# A minibinder against a nucleoside triphosphate pyrophosphatase

The target is a nucleoside triphosphate pyrophosphatase from the bacterial candidate phyla, possibly a single domain of the protein. The site combines a largely hydrophobic loop with a neighbouring helical surface rich in charged and polar side chains.

Target sequence: MPKIILASQSKQRLNLVKTLNLPIEILPADIDEQAVLFFDQYDKAEKIALAKAQKVAETENDAIIIAADTFCYLQGKILEKPKTLDEAREMLHFQSGQKIEVLTGYAFLNTKTNLSKSGCEKILVEMRRLSEAEIERYVNTEPVLTWSAAFSPAYDSGMALIKNIKGNLTAFTHGLPIDLLVNFLEPVR

Starting binder, 64 residues: MKYEEKRPLTPKEIEELLKKAKEFIKKAKGKSDEKLVRKNLISVLEYFGDQNDEIKELYEELKK

Computed backbone of the complex, before any changes:
């Protein structure tokens, strides 16, 4: 069994990968995301994930490297982590009643064989119409400054903001398409 | 679910892509991340070489 490296500090990604019952090493990639070329938002997610995996691969000759990058996209904007609670309120108001795109880029590399798989999972998320009172309660009770777009579906309260989704489940909930990862790992198990 | 299939680029999109690609390789030349930047540029440009000779030329040069 080759060494398996998660090139991410995401707790949600780690928790998901741990369900495979394999030894996992965490080695976050140190890349300049501003120096990554892409042609659209879907390619951006993939190319950032790929750059992270390739960075870790530079120092690993017999490993499976797992990298990803997730962001929300609405009306031409990438929804980053809010810096203040007011910004978080504004982001939730902006998303209220909207159909947003959650884009999870992924990259899996086998450094011994040079096999690779990368891509972008697009999850279409229909948000409920959120009342002012609901937004205020969410912002005051959840760590909204730690999440892109000011919410997280990985927690019960974040799930309650959502009316409907279409797309890969774990690419949405944990930021990593576990079904595609399992398929990539099958030849070496 | 996959993202949308790539469409032909407009002349403005080609110009912007080439401009950014040339800027990124120029900034990376001689630095520790040059190989990583080259791999990234190749991975983007490979989809558009059939659409534009300048893209094709840059793609082939980067693969050297």

All structures and binding effects here are computed rather than measured, and may be mistaken.

The target loop includes Ala35, Val36, Leu37, Phe38 and Phe39, and the helical surface includes Lys47, Gln54 and Lys55. The binder meets them with its first two helices, while its N-terminal loop reaches toward target Tyr42. Each variant is built on and compared with the current lead, initially the starting binder.

## The N-terminus and the helical face

M1Y has a predicted consequence for complex formation: a loss. Binder Met1, at the tip of the N-terminal loop, rests against target Lys166 and makes backbone hydrogen bonds with Glu121 and Lys122. Tyrosine instead lies against target Tyr42 and pairs its backbone with Cys120. The new arrangement apparently does not repay the contacts given up.

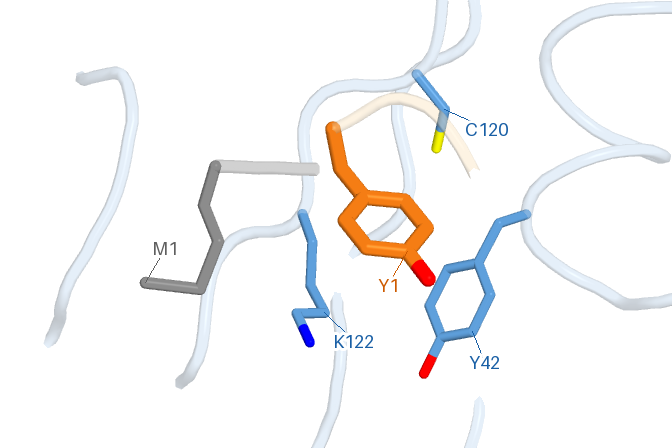
M1Y near target Tyr42, Cys120 and Lys122, with the old binder laid onto the new pose, the old side chain gray, the new one orange and target residues blue. Throughout, dashed lines are the polar contacts of just the one model drawn; some don't hold up in repeat predictions, and the text doesn't count them.

I'd call L36E+V44Y a heavy loser for predicted binding. Both positions lie in binder helix 2, where Leu36 meets target Gln54 and Lys55, and Val44 sits among target Leu37, Phe38 and Lys47. The variant cannot be placed reliably. One replacement puts a charge at a nonpolar contact and the other adds a large ring, so either could be responsible.

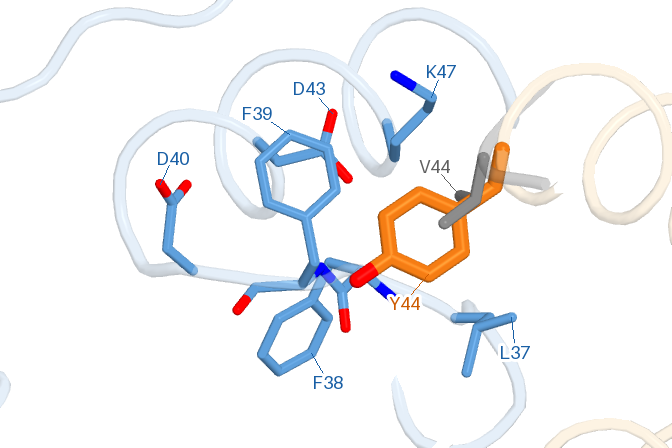
V44Y near target Leu37, Phe38 and Lys47, with the variant laid onto the earlier pose.

The modelled affinity of M1R+V44L trails far behind that of the current lead. Arginine adds a charged side chain where binder Met1 touches target Lys166, and leucine lengthens the side chain facing target Leu37 and Phe38. Repulsion and crowding are both plausible, but there is no dependable complex to inspect.

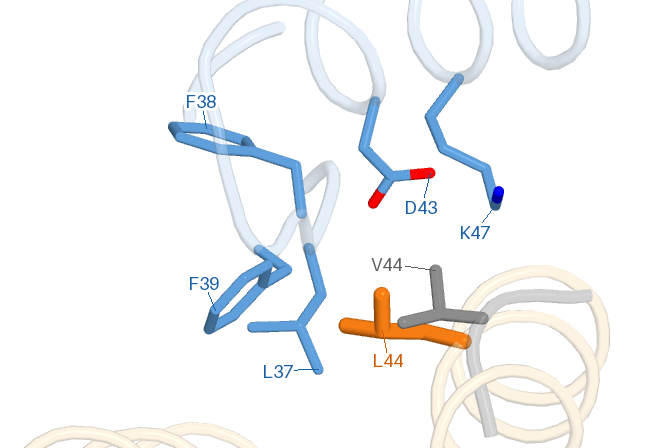
V44L beside target Leu37, Phe38, Phe39 and Lys47.

According to the prediction, L36S+N40L makes the binder much worse at holding the target. Binder Asn40, in helix 2, nestles against target Val36 and Leu37 and hydrogen-bonds to the Leu37 backbone. A leucine side chain cannot make that bond, and serine at binder position 36 offers little surface to target Gln54 and Lys55. The pose becomes uncertain, and the two effects cannot be separated.

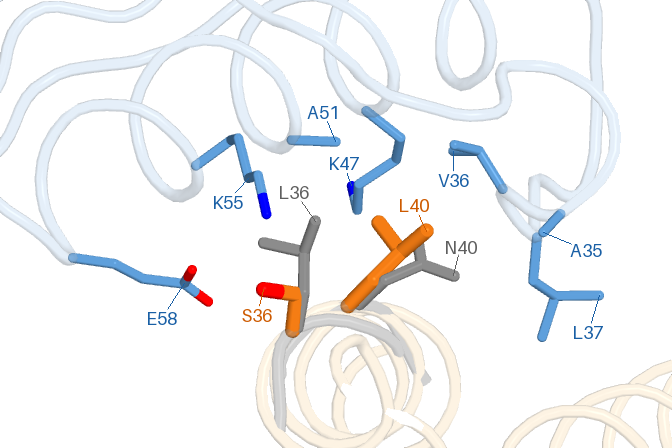
L36S+N40L near target Val36, Leu37 and Lys55, overlaid on the earlier pose.

For F24L+V44Y, the computed effect on complex formation is a large loss. Binder Phe24, in helix 1, covers target Ala35, Val36 and Leu37. This pair shrinks that side chain while enlarging binder Val44 against the same loop. No convincing binding mode emerges, and this variant alone cannot assign the blame.

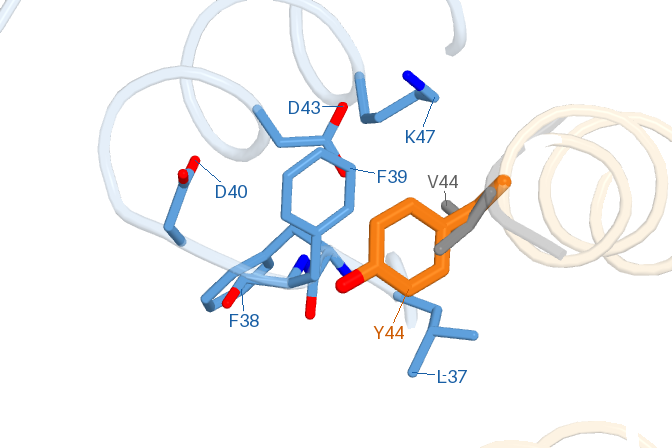
V44Y from F24L+V44Y, superposed on the earlier pose near target Leu37, Phe38 and Lys47.

I'd call Y3I a loser by a wide margin for modelled binding. Binder Tyr3, in the N-terminal loop, leans on target Tyr42. Isoleucine has no ring or polar tip and branches close to the backbone, which may suit this loop poorly. The variant's placement is too uncertain to check that reading.

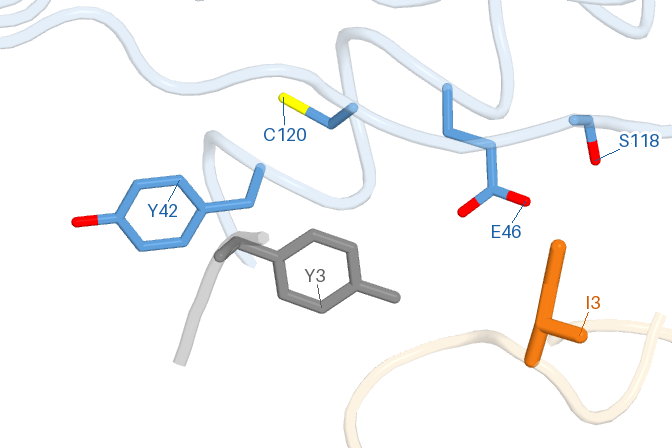
Y3I near target Tyr42 and Glu46, with the variant laid onto the earlier pose.

The expected affinity of L36M falls far below that of the current lead. Methionine remains hydrophobic, yet the binder finds no well-defined position. Leucine's branched shape may fit against target Gln54 and Lys55 better than a longer, more flexible chain does.

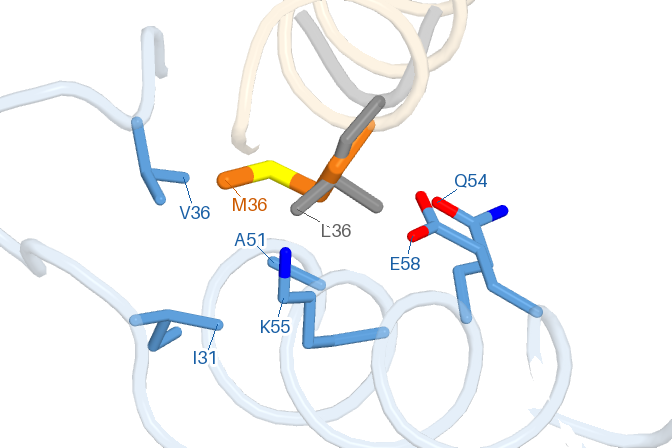
L36M beside target Ala51, Gln54, Lys55 and Glu58.

## Around target Leu37 and Tyr42

According to the prediction, L41I makes the binder better at holding the target. This helix 2 position touches target Leu37 both before and after, so the contacts do not explain the gain. Moving the branch point may refine the fit or the binder's own packing. L41I is carried forward in the current lead.

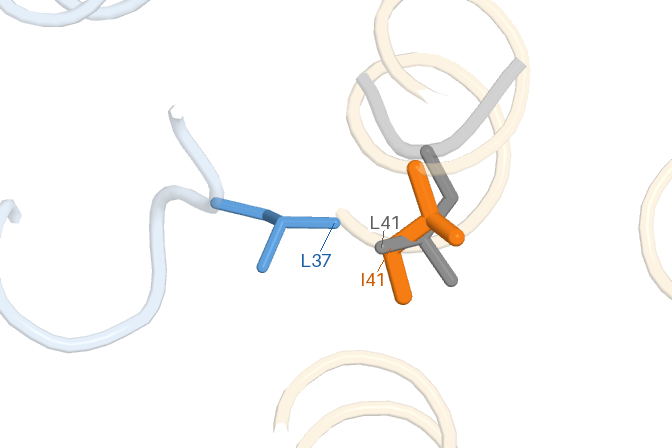
L41I beside target Leu37.

For Y3R+E4K, the predicted consequence for complex formation is essentially no difference. In the current lead, binder Tyr3 contacts target Tyr42 and hydrogen-bonds to Glu46, whereas arginine only grazes target Asp40, Tyr42 and Asp43. Binder position 4 makes no lasting contact either way. Binder Met1 loses its packing against target Lys122, but binder Lys2 also escapes the like charge of target Lys117. These changes may offset each other, and the pair is not kept.

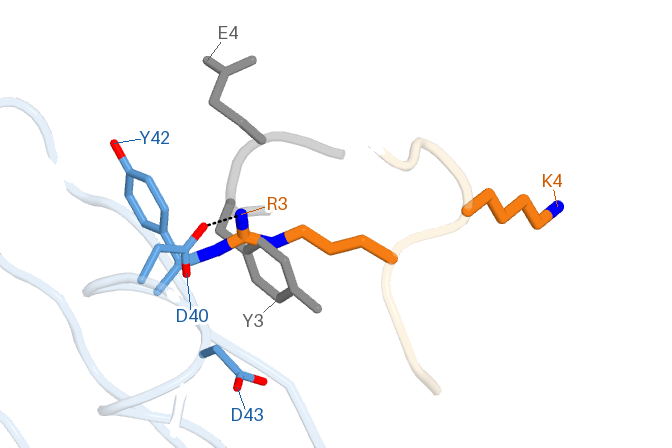
Y3R+E4K near target Asp40, Tyr42 and Asp43, with the old binder laid onto the new pose.

I'd call V44Y alone a severe loser for predicted binding. Binder Val44 now sits against target Leu37 and Lys47, and with tyrosine there is no reliable pose. The space probably cannot accept a large ring. This replacement could be enough to explain both earlier losses that include it.

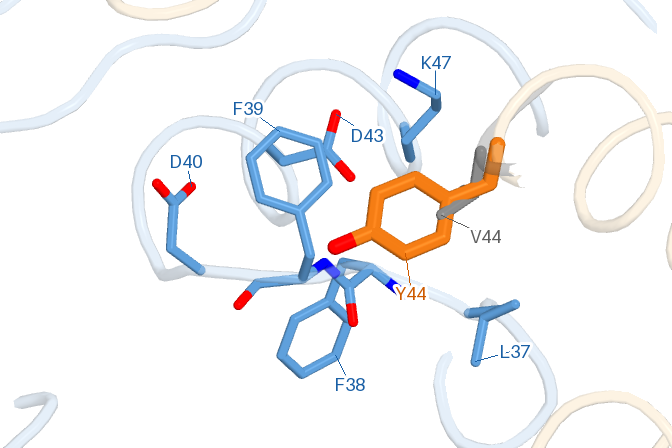
V44Y overlaid on the earlier pose, with target Leu37, Phe38, Phe39 and Lys47.

The computed affinity of Y3R+F48Y lags far behind that of the current lead. Binder Phe48, in helix 2, rests on target Phe39, and tyrosine adds a hydroxyl that may be costly to bury there. Since Y3R is tolerated alongside E4K, suspicion falls on F48Y. It is not tested alone, however, and the variant's geometry is unresolved.

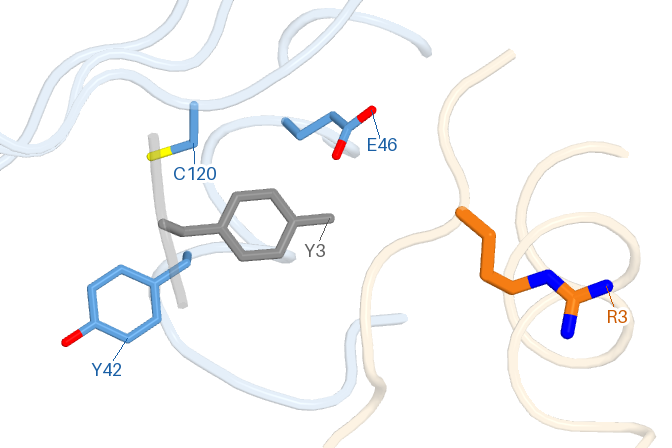
Y3R near target Tyr42, Glu46 and Cys120, superposed on the earlier pose.

The prediction has A21S+V44F making the binder far worse at holding the target. Binder Ala21, in helix 1, just brushes target Leu37, so serine brings polarity near a hydrophobic contact. Phenylalanine again puts a ring at binder position 44. No trustworthy pose results; crowding would fit the V44Y outcome, though serine may contribute.

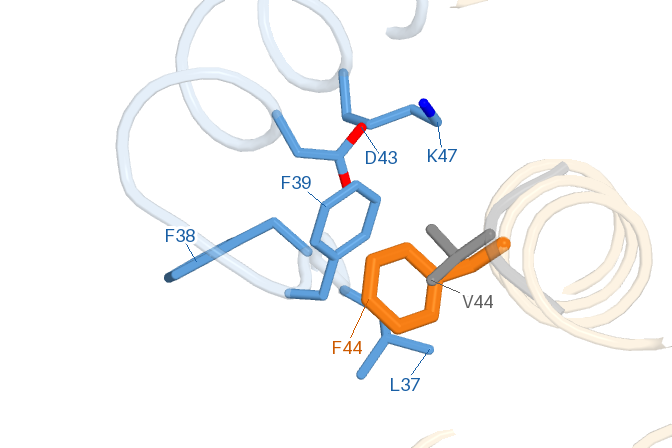
V44F near target Leu37, Phe38 and Lys47, laid onto the earlier pose.

F24L+D53E has a modelled consequence for complex formation: a gain. Binder Leu24 keeps the contacts with target Ala35 and Leu37 but gives up Val36. Binder position 53, in helix 3, has no steady contact as either residue. Leucine may sit more comfortably against the loop, or glutamate may help by favoring a helix more than aspartate does. Neither earns the credit alone, and both join L41I in the current lead.

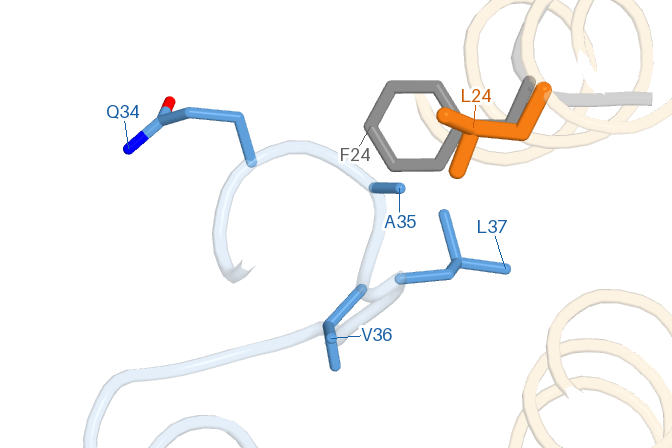
F24L beside target Gln34, Ala35, Val36 and Leu37.

## Binder helix 2 and its surroundings

I'd call K39N+S43Q neutral for predicted binding. In helix 2, binder Lys39 lightly touches target Gln54, a contact that the shorter asparagine loses. Binder Gln43 reaches further than serine and settles against target Lys47. The changes may cancel or may each matter little, and the current lead stays.

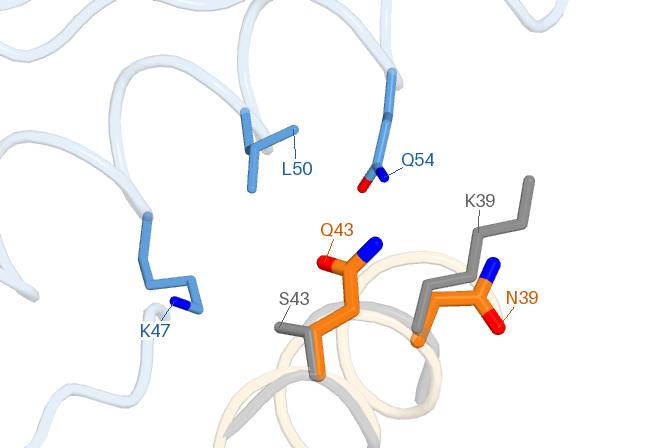
K39N+S43Q near target Lys47, Leu50 and Gln54.

The predicted affinity of N40D+F48V falls far short of the current lead's. Aspartate lacks the amide hydrogen-bond donor that binder Asn40 may use at the target Leu37 backbone, while valine removes the ring that meets target Phe39. Either could explain why the binder no longer docks convincingly.

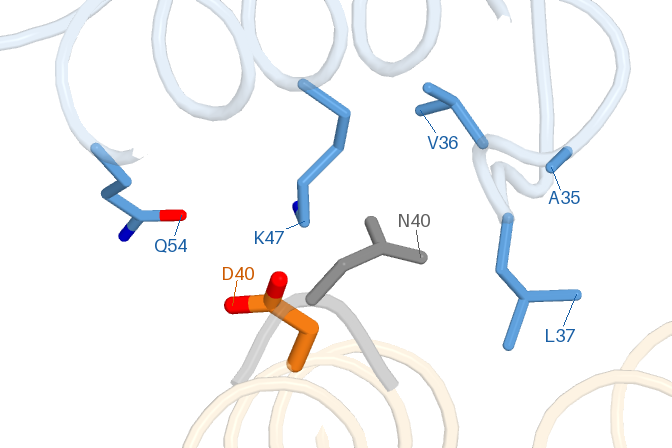
N40D near target Ala35, Val36, Leu37 and Lys47.

According to the prediction, K39S+N40E leaves the binder much less able to hold the target. Its position in the complex is again uncertain. Binder Lys39 only skims target Gln54, and its replacement is tolerated in K39N+S43Q, so N40E is the likelier cause. Like leucine and aspartate, glutamate lacks asparagine's side-chain donor, though none of the three is tested alone.

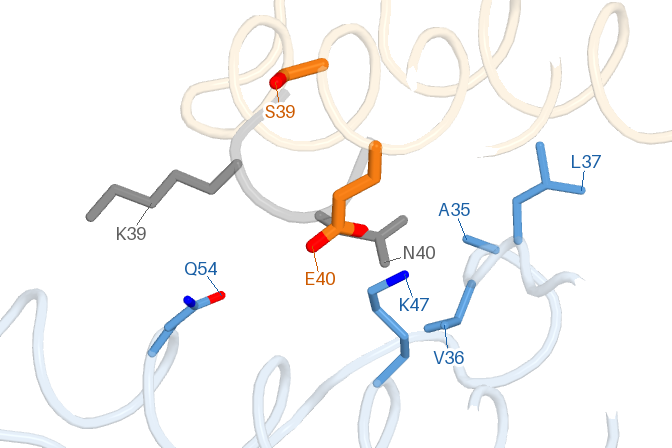
K39S+N40E near target Val36, Leu37 and Gln54, overlaid on the earlier pose.

For R7P+G49K, the computed effect on complex formation is a gain. Neither binder position makes steady contact with the target before or after, but binder Val44 picks up a contact with target Phe38. Proline may restrain the N-terminal loop, and replacing glycine may steady helix 2. The benefit seems indirect and cannot be assigned to either replacement. Both are kept.

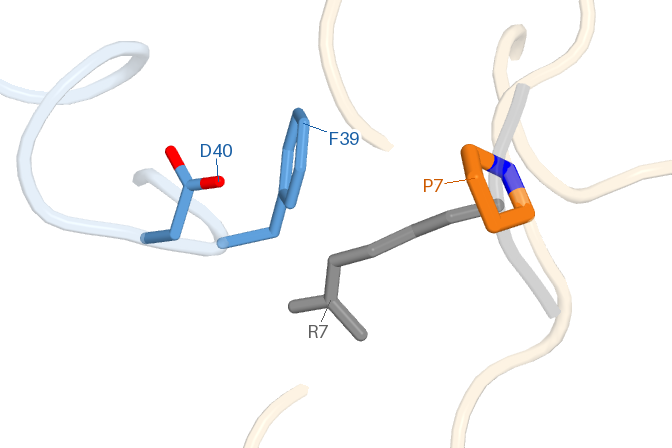
R7P near target Phe39 and Asp40.

## The whole interface

The best design in the series carries R7P+F24L+L41I+G49K+D53E. It ranks far above the start for predicted binding, and its interface is modelled with confidence.

Final sequence: MKYEEKPPLTPKEIEELLKKAKELIKKAKGKSDEKLVRKNIISVLEYFKDQNEEIKELYEELKK

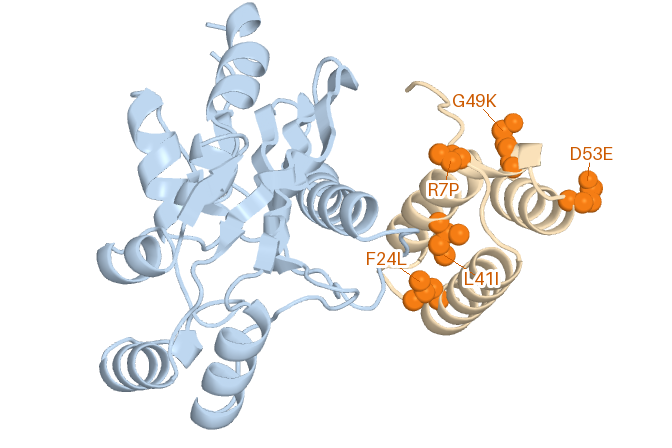
The final complex, with the target pale blue, the binder pale orange and side chains that differ from the start as orange spheres.

The predictions favor a binder that surrounds target Leu37 with aliphatic surface, here from binder Leu17, Leu24, Ile41, Val44 and presumably the stem of Lys20. Within that patch they favor asparagine at binder position 40, hydrogen-bonded to the Leu37 backbone. Target Phe39 is met by binder Lys6, Val44 and the aromatic Tyr47 and Phe48, with Tyr47 also hydrogen-bonding to target Lys47. On the helical surface, binder Leu36 lies against target Gln54 and Lys55, and binder Lys39 adds contact with Gln54.

The clearest replacements to avoid are V44Y, L36M and Y3I, each a large predicted loss on its own. Other enlargements of binder Val44, and replacements of Asn40 or Phe48, also fare badly, though only paired variants test them. What the predictions reward is modest reshaping beside target Leu37, together with replacements outside the contact surface that may steady the binder's fold.